# Nanobody mutations against ribosomal protein uS10

The target was small ribosomal subunit protein uS10 from Annandia: MNNLILRIIFKSFNFNLIYNEMIKIIEIVYLNGSNIRGPVCLPTKIEKFTLLTSPHTHKDSRDQYEIRTYKRFIDIIEPNEKIIESLMHIDLIAGVDINISVH

The starting nanobody, numbered sequentially along the chain: QVQLQESGGGLVQAGGSLTLSCAVSGLTRGLLANGWFRQAPGKEREFVAAIRRESGTTYYTDSVKGRFTISRDNAKNTVFLQMNSLKPEDTAVYYCAANYFDEPPVLLRAEFYRYWGQGTQVTVSS

Backbone model:
């Protein structure tokens, strides 16, 4: 219990959604008297792939696509019982993946 | 939670100067950035200036560079915008804002700022 750190990891394909979710949690923590380390920006995962628009056309007719996954985390320092209770009742929105780990 | 109150707006002749103040109160722990935005009638709210609270690094939109200066007084939790060489195009309602993020991509965009003041009118006559 002492020296407890909760790390909350946010992943999303949508840059704006990730910040909206982080704000909710940041406010809960500060309102309830604990501190946050971060937010920390982690490397963006970029996955690229190419689709041919026609099998018999020149290379210049190829479509190139990418998927970007944005990743951030915050650390909640020694969260109190009120913070843990509030986190358990928070509504998660579609499009943001949230992972909580204990350290 | 966080409250922002602007002051110092008014009417000024072109070429004149004004200093806007923004008192920041309430639960200010964790705030990383302060900004000034403005909105002229019939236009979208636009970025004017921002300051990172930890480093003091400042950012300005191109049209105000060299004329406007953003600063902070840490002891009084007050943010300032010194406006010199004012032009009629600077006429707008000026809003003070605060945020938990100070990354450059989000620092310049109004939709990422969490807390806003009520605004103060600045009118620059020709």
């Amino acid at each position: 219990m002492n020296n407890l750190i909760l790390r909350i990891i946010f992943k999303s394909f949508n840059f704006n959604l990730i910040y909206n979710e982080m704000i909710k949690i940041i406010e809960i923590v500060y309102l309830n008297g604990s501190n946050i380390r971060g937010p920390v920006c982690l490397p963006t995962k970029i996955e690229k792939f190419t689709l041919l628009t026609s099998p018999h056309t020149h290379k210049d007719s190829r479509d190139q696509y990418e998927i970007r996954t944005y990743k951030r985390f915050i650390d909640i320092i020694e969260p109190n019982e009120k913070i843990i209770e509030s986190l358990m009742h928070i509504d998660l929105i579609a499009g943001v993946d949230i992972n909580i780990s204990v350290h | 939670q966080v409250q922002l109150q602007e002051s110092g707006g008014g009417l000024v002749q072109a070429g004149g100067s004004l200093t806007l103040s923004c008192a920041v109160s309430g639960l200010t722990r964790g705030l990383l950035a302060n900004g000034w935005f403005r909105q002229a009638p019939g236009k979208e709210r636009e970025f004017v200036a921002a300051i990172r609270r930890e480093s003091g690094t400042t950012y300005y939109t191109d049209s105000v560079k060299g004329r406007f200066t953003i600063s902070r007084d840490n002891a009084k939790n007050t943010v300032f915008l010194q406006m010199n060489s004012l032009k009629p195009e600077d006429t707008a309602v000026y809003y003070c804002a605060a945020n938990y993020f100070d990354e450059p991509p989000v620092l310049l965009r109004a939709e990422f700022y969490r807390y806003w003041g009520q605004g103060t009118q600045v009118t620059v006559s020709s």

All structures and binding effects here were computed, not measured.

## 1. Y115H

The binder's Y115, in CDR3, hydrogen-bonded to target E27. With Y115H, the binder was predicted to grip the target about as well as the starting design, which remained the current lead. The histidine only grazed E27, while binder R109 gained a hydrogen bond to target N16. The original bond was apparently dispensable, or its loss was offset.

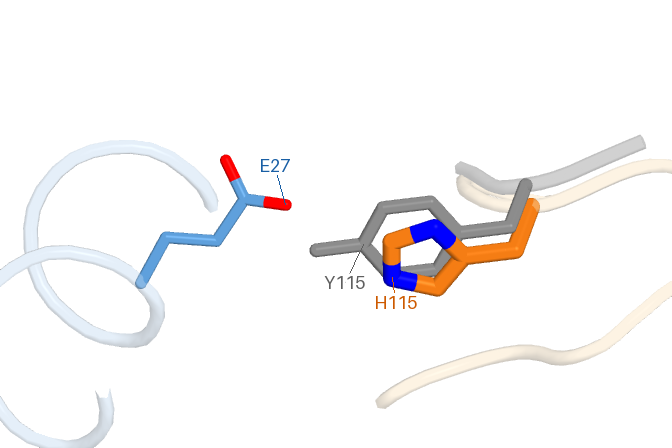
Y115H beside target E27, with the old side chain gray, the new one orange and target residues blue. The close-ups each come from a single predicted structure, whose polar contacts are dashed; the text follows the consensus of the predictions, so the two can differ.

## 2. F101Y

F101, in CDR3, lay against target Y19, M22, I23, I26 and P39. When F101Y was introduced, predicted binding held steady, and the current lead stayed. Tyrosine traded I23 and I26 for F15 and hydrogen-bonded to target R72, while nearby contacts reshuffled, including a new bond from binder N99 to target Y19. Keeping an aromatic ring probably suited this largely hydrophobic patch.

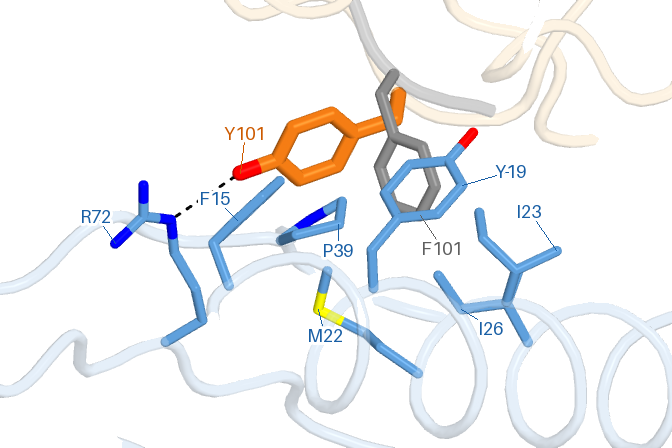
F101Y with target F15, Y19, M22, I23, I26, P39 and R72.

## 3. L27M

Binder L27, in CDR1, rested on target Y30 and L31. In the predictions, the L27M mutant performed like the current lead and was not kept. Methionine touched the same two residues, suggesting that either nonpolar side chain could cover this spot.

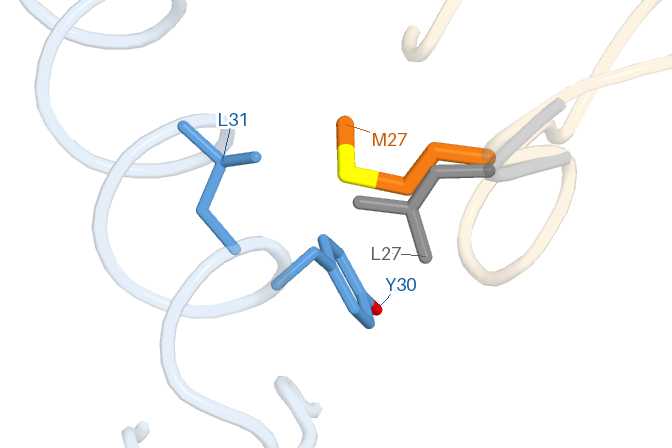
L27M with target Y30 and L31.

## 4. R114L

R114, in CDR3, packed against target I23 and E27 and formed a salt bridge with the latter. With R114L, the modelled grip was worse, so arginine stayed. Leucine kept both packing contacts but could not pair with the carboxylate, which likely explained the decline. Binder Y100 also shifted from target E27 to Y30.

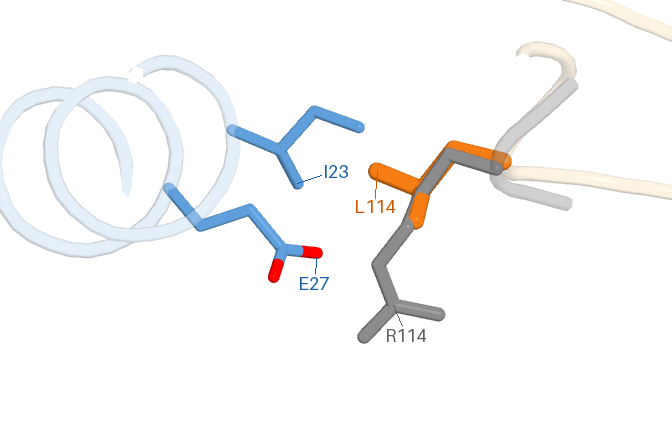
R114L with target I23 and E27.

## 5. F101R

Binder F101 covered the patch around target Y19 and M22. When F101R went into the current lead, predicted binding declined sharply, and the mutation was dropped. No reliable bound arrangement emerged. A charged, flexible side chain was presumably a poor substitute for a ring on this greasy surface.

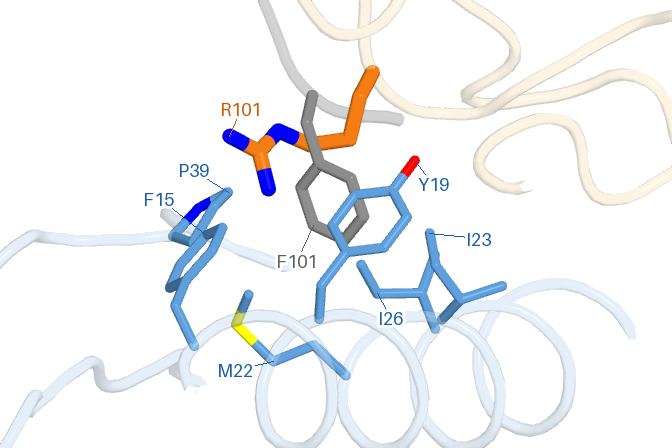
F101R with target F15, Y19, M22, I23, I26 and P39.

## 6. R29I

R29, in CDR1, lay on target Y30 and hydrogen-bonded to N35 and the backbone of Y30 and S34. The R29I mutant was predicted to underperform the current lead badly and was discarded. Its placement on the target was uncertain. Isoleucine's side chain cannot donate hydrogen bonds, so the mutation probably removed a polar anchor.

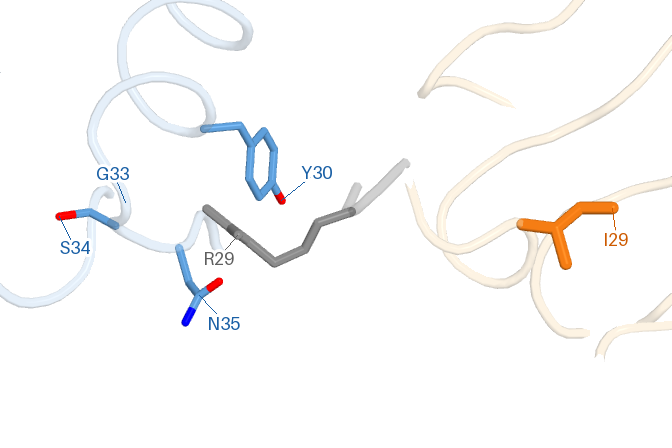
R29I, overlaid on the earlier design's pose, with target Y30, G33, S34 and N35.

## 7. F101A/E103W

Binder F101 occupied the hydrophobic patch, while E103 hydrogen-bonded to target Y19 and formed a salt bridge with R72. With F101A/E103W, the computed grip was far worse, and neither was kept. The mutant had no convincing docked position. Losing the ring, losing the charge or adding tryptophan's bulk could each have contributed.

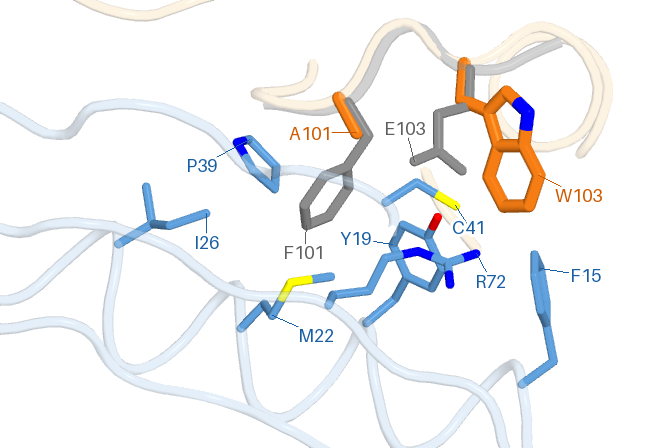
F101A/E103W, overlaid on the earlier design's pose, with target F15, Y19, M22, I26, P39, C41 and R72.

## 8. N99D

N99, in CDR3, had no consistent target contact. When N99D was introduced, predicted binding improved, and this mutant became the current lead. Aspartate packed against target Y19 and hydrogen-bonded to it, plausibly because a carboxylate is a strong acceptor for a tyrosine hydroxyl.

Binder Y100 also gained target I23 and Y30, and F112 gained a backbone hydrogen bond with Y19. Meanwhile, F101 lost I26, V106 lost Y19, and E103 lost its bond to Y19. The benefit may have reflected this whole rearrangement.

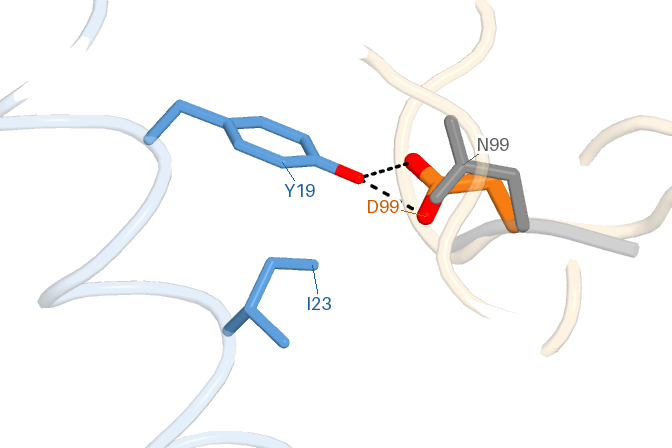
N99D with target Y19 and I23.

## 9. N34D

Binder N34, in CDR1, made no lasting contact with the target. The N34D mutant was predicted to outperform the current lead and replaced it, carrying N99D along. Aspartate made no lasting contact either, so the contacts did not explain the gain.

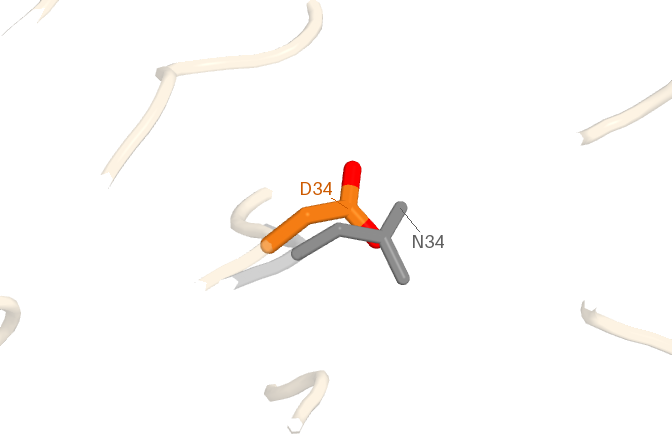
N34D, with no target residue close enough to draw.

## 10. R114L

In the current lead, now N34D/N99D, R114 still lay on target I23 and E27 and formed its salt bridge. With R114L on this background, the predicted grip was far worse, and arginine was retained. Leucine touched only I23. Two declines on different backgrounds suggested that pairing with E27 mattered here.

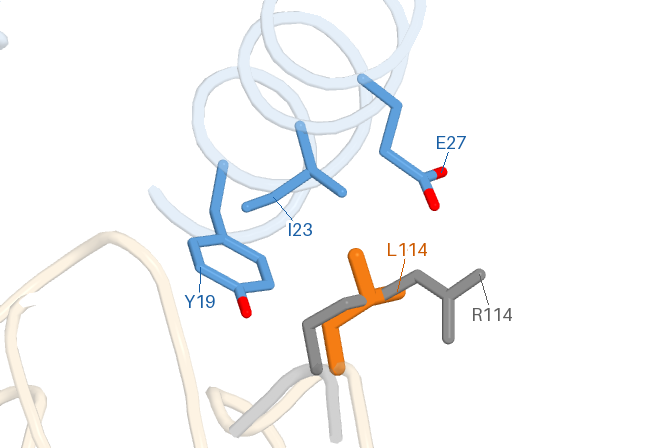
R114L with target Y19, I23 and E27.

## 11. R29I/F101M

Binder R29 held its hydrogen bonds around target Y30, S34 and N35, while F101 contacted F15, Y19, M22, I23 and P39. When R29I/F101M was introduced, modelled binding fell steeply, and the pair was rejected. The complex could not be modelled with confidence. R29I alone had done similar damage earlier, so this said little about methionine.

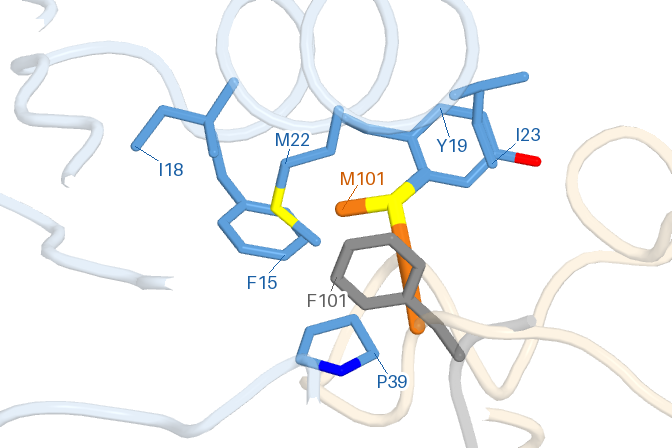
F101M with target F15, I18, Y19, M22, I23 and P39.

## 12. F112I

F112, in CDR3, nestled against target F15, N16 and Y19 and had a backbone hydrogen bond with Y19. The F112I mutant fell far short of the current lead in the predictions and was set aside. No dependable binding mode was found. Hydrophobicity alone seemed insufficient, perhaps because branched isoleucine could not replace a flat ring against two aromatic residues.

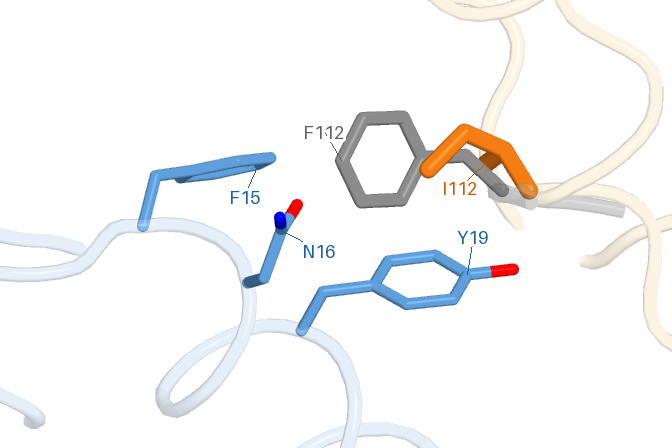
F112I with target F15, N16 and Y19.

## 13. L32K/V106L

L32, in CDR1, had no stable target contact, and V106, in CDR3, touched target F15. With L32K/V106L, the binder was predicted to grip better, and both mutations joined the current lead. Lysine hydrogen-bonded to the backbone of target G38, while leucine kept the F15 contact. An amine suits a backbone carbonyl, and a larger side chain may have covered F15 better, but neither mutation was tested alone.

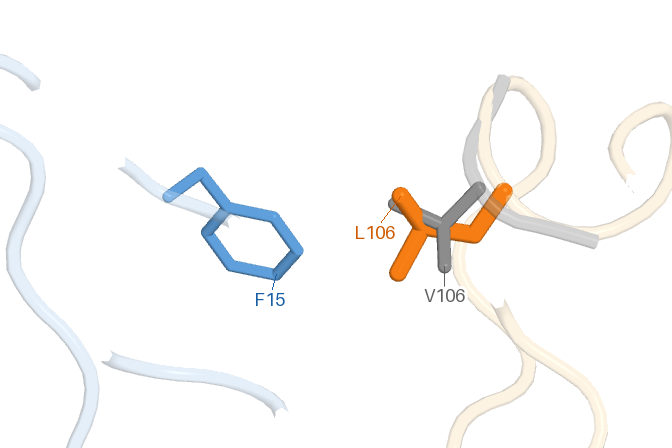
V106L with target F15.

## 14. D99L/Y115F

Binder D99 packed on and hydrogen-bonded to target Y19, and Y115 hydrogen-bonded to E27. When D99L/Y115F was introduced, predicted binding dropped heavily, leaving the current lead unchanged. Leucine had no regular contact, and phenylalanine only brushed E27. Binder E103 gained target C41, but Y100, F112 and R114 each lost a packing contact. Since Y115H had been tolerated, D99L was the likelier cause, though it was not isolated.

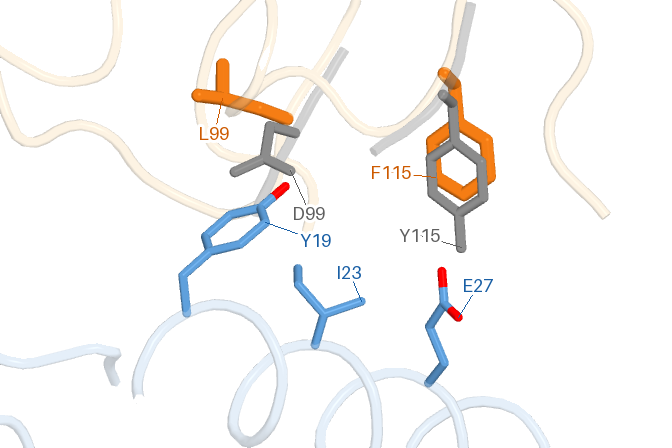
D99L/Y115F with target Y19, I23 and E27.

## 15. G30N

Binder G30, in CDR1, made only glancing contact with target Y30. The G30N mutant was computed to underperform the current lead by a wide margin, so glycine stayed. Asparagine packed on target Y30 and hydrogen-bonded to it and to the I36 backbone. However, binder L27 lost target Y30 and L31, and R29 lost its bond to the Y30 backbone. Glycine probably allowed the loop shape that positioned both neighbors.

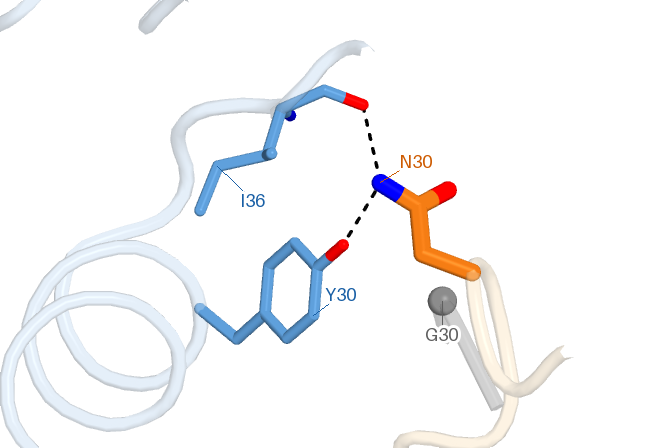
G30N with target Y30 and I36.

## 16. Y115R

Binder Y115 hydrogen-bonded to target E27, alongside R114. With Y115R, the expected grip was far worse, and the mutation was not adopted. The new arginine formed a salt bridge with E27 and binder R29 gained target G33, but R114 stopped packing on E27. Adjacent arginines may have competed for one glutamate, a problem the mostly neutral histidine would have avoided.

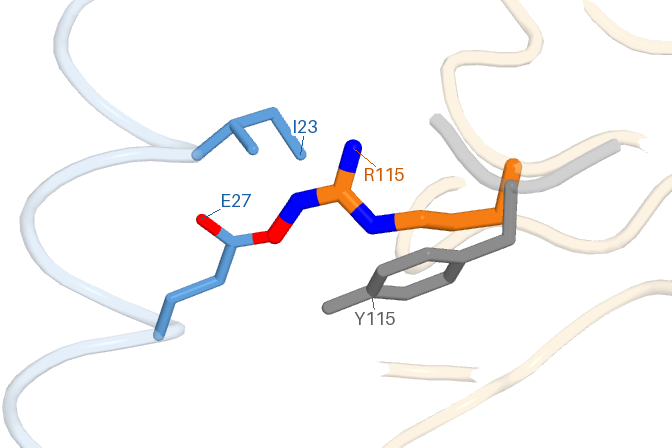
Y115R with target I23 and E27.

## What the predictions favored

The best design carried L32K/N34D/N99D/V106L and was predicted to bind far better than the start, with a confidently modelled interface.

Its sequence: QVQLQESGGGLVQAGGSLTLSCAVSGLTRGLKADGWFRQAPGKEREFVAAIRRESGTTYYTDSVKGRFTISRDNAKNTVFLQMNSLKPEDTAVYYCAADYFDEPPLLLRAEFYRYWGQGTQVTVSS

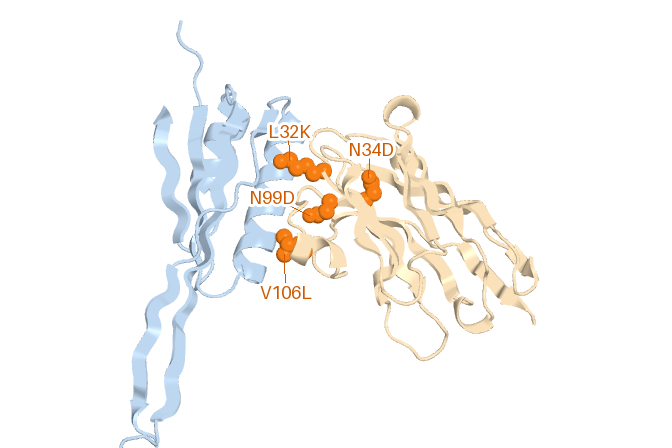
The final complex, with the target pale blue, the binder pale orange and side chains differing from the start as orange spheres.

Along the target's helical face, from F15 to L31, the predictions favored aromatic packing: phenylalanine or tyrosine at binder position 101 and phenylalanine at 112. Binder Y100 and L106 extended that surface, and leucine or methionine served at 27.

The favored polar partners were binder D99 for target Y19, R114 for E27, and R29 for N35 and the nearby backbone. Binder E103 paired with target R72 and K32 reached the G38 backbone, though neither was varied alone. Aspartate was preferred at binder position 34 for reasons the contacts did not reveal.

The predictions argued against aliphatic replacements for binder R29, F112 or R114, arginine at 101 or 115, and asparagine in place of G30. On this target, a new hydrogen bond or salt bridge did not pay off when it displaced a neighbor's established contacts.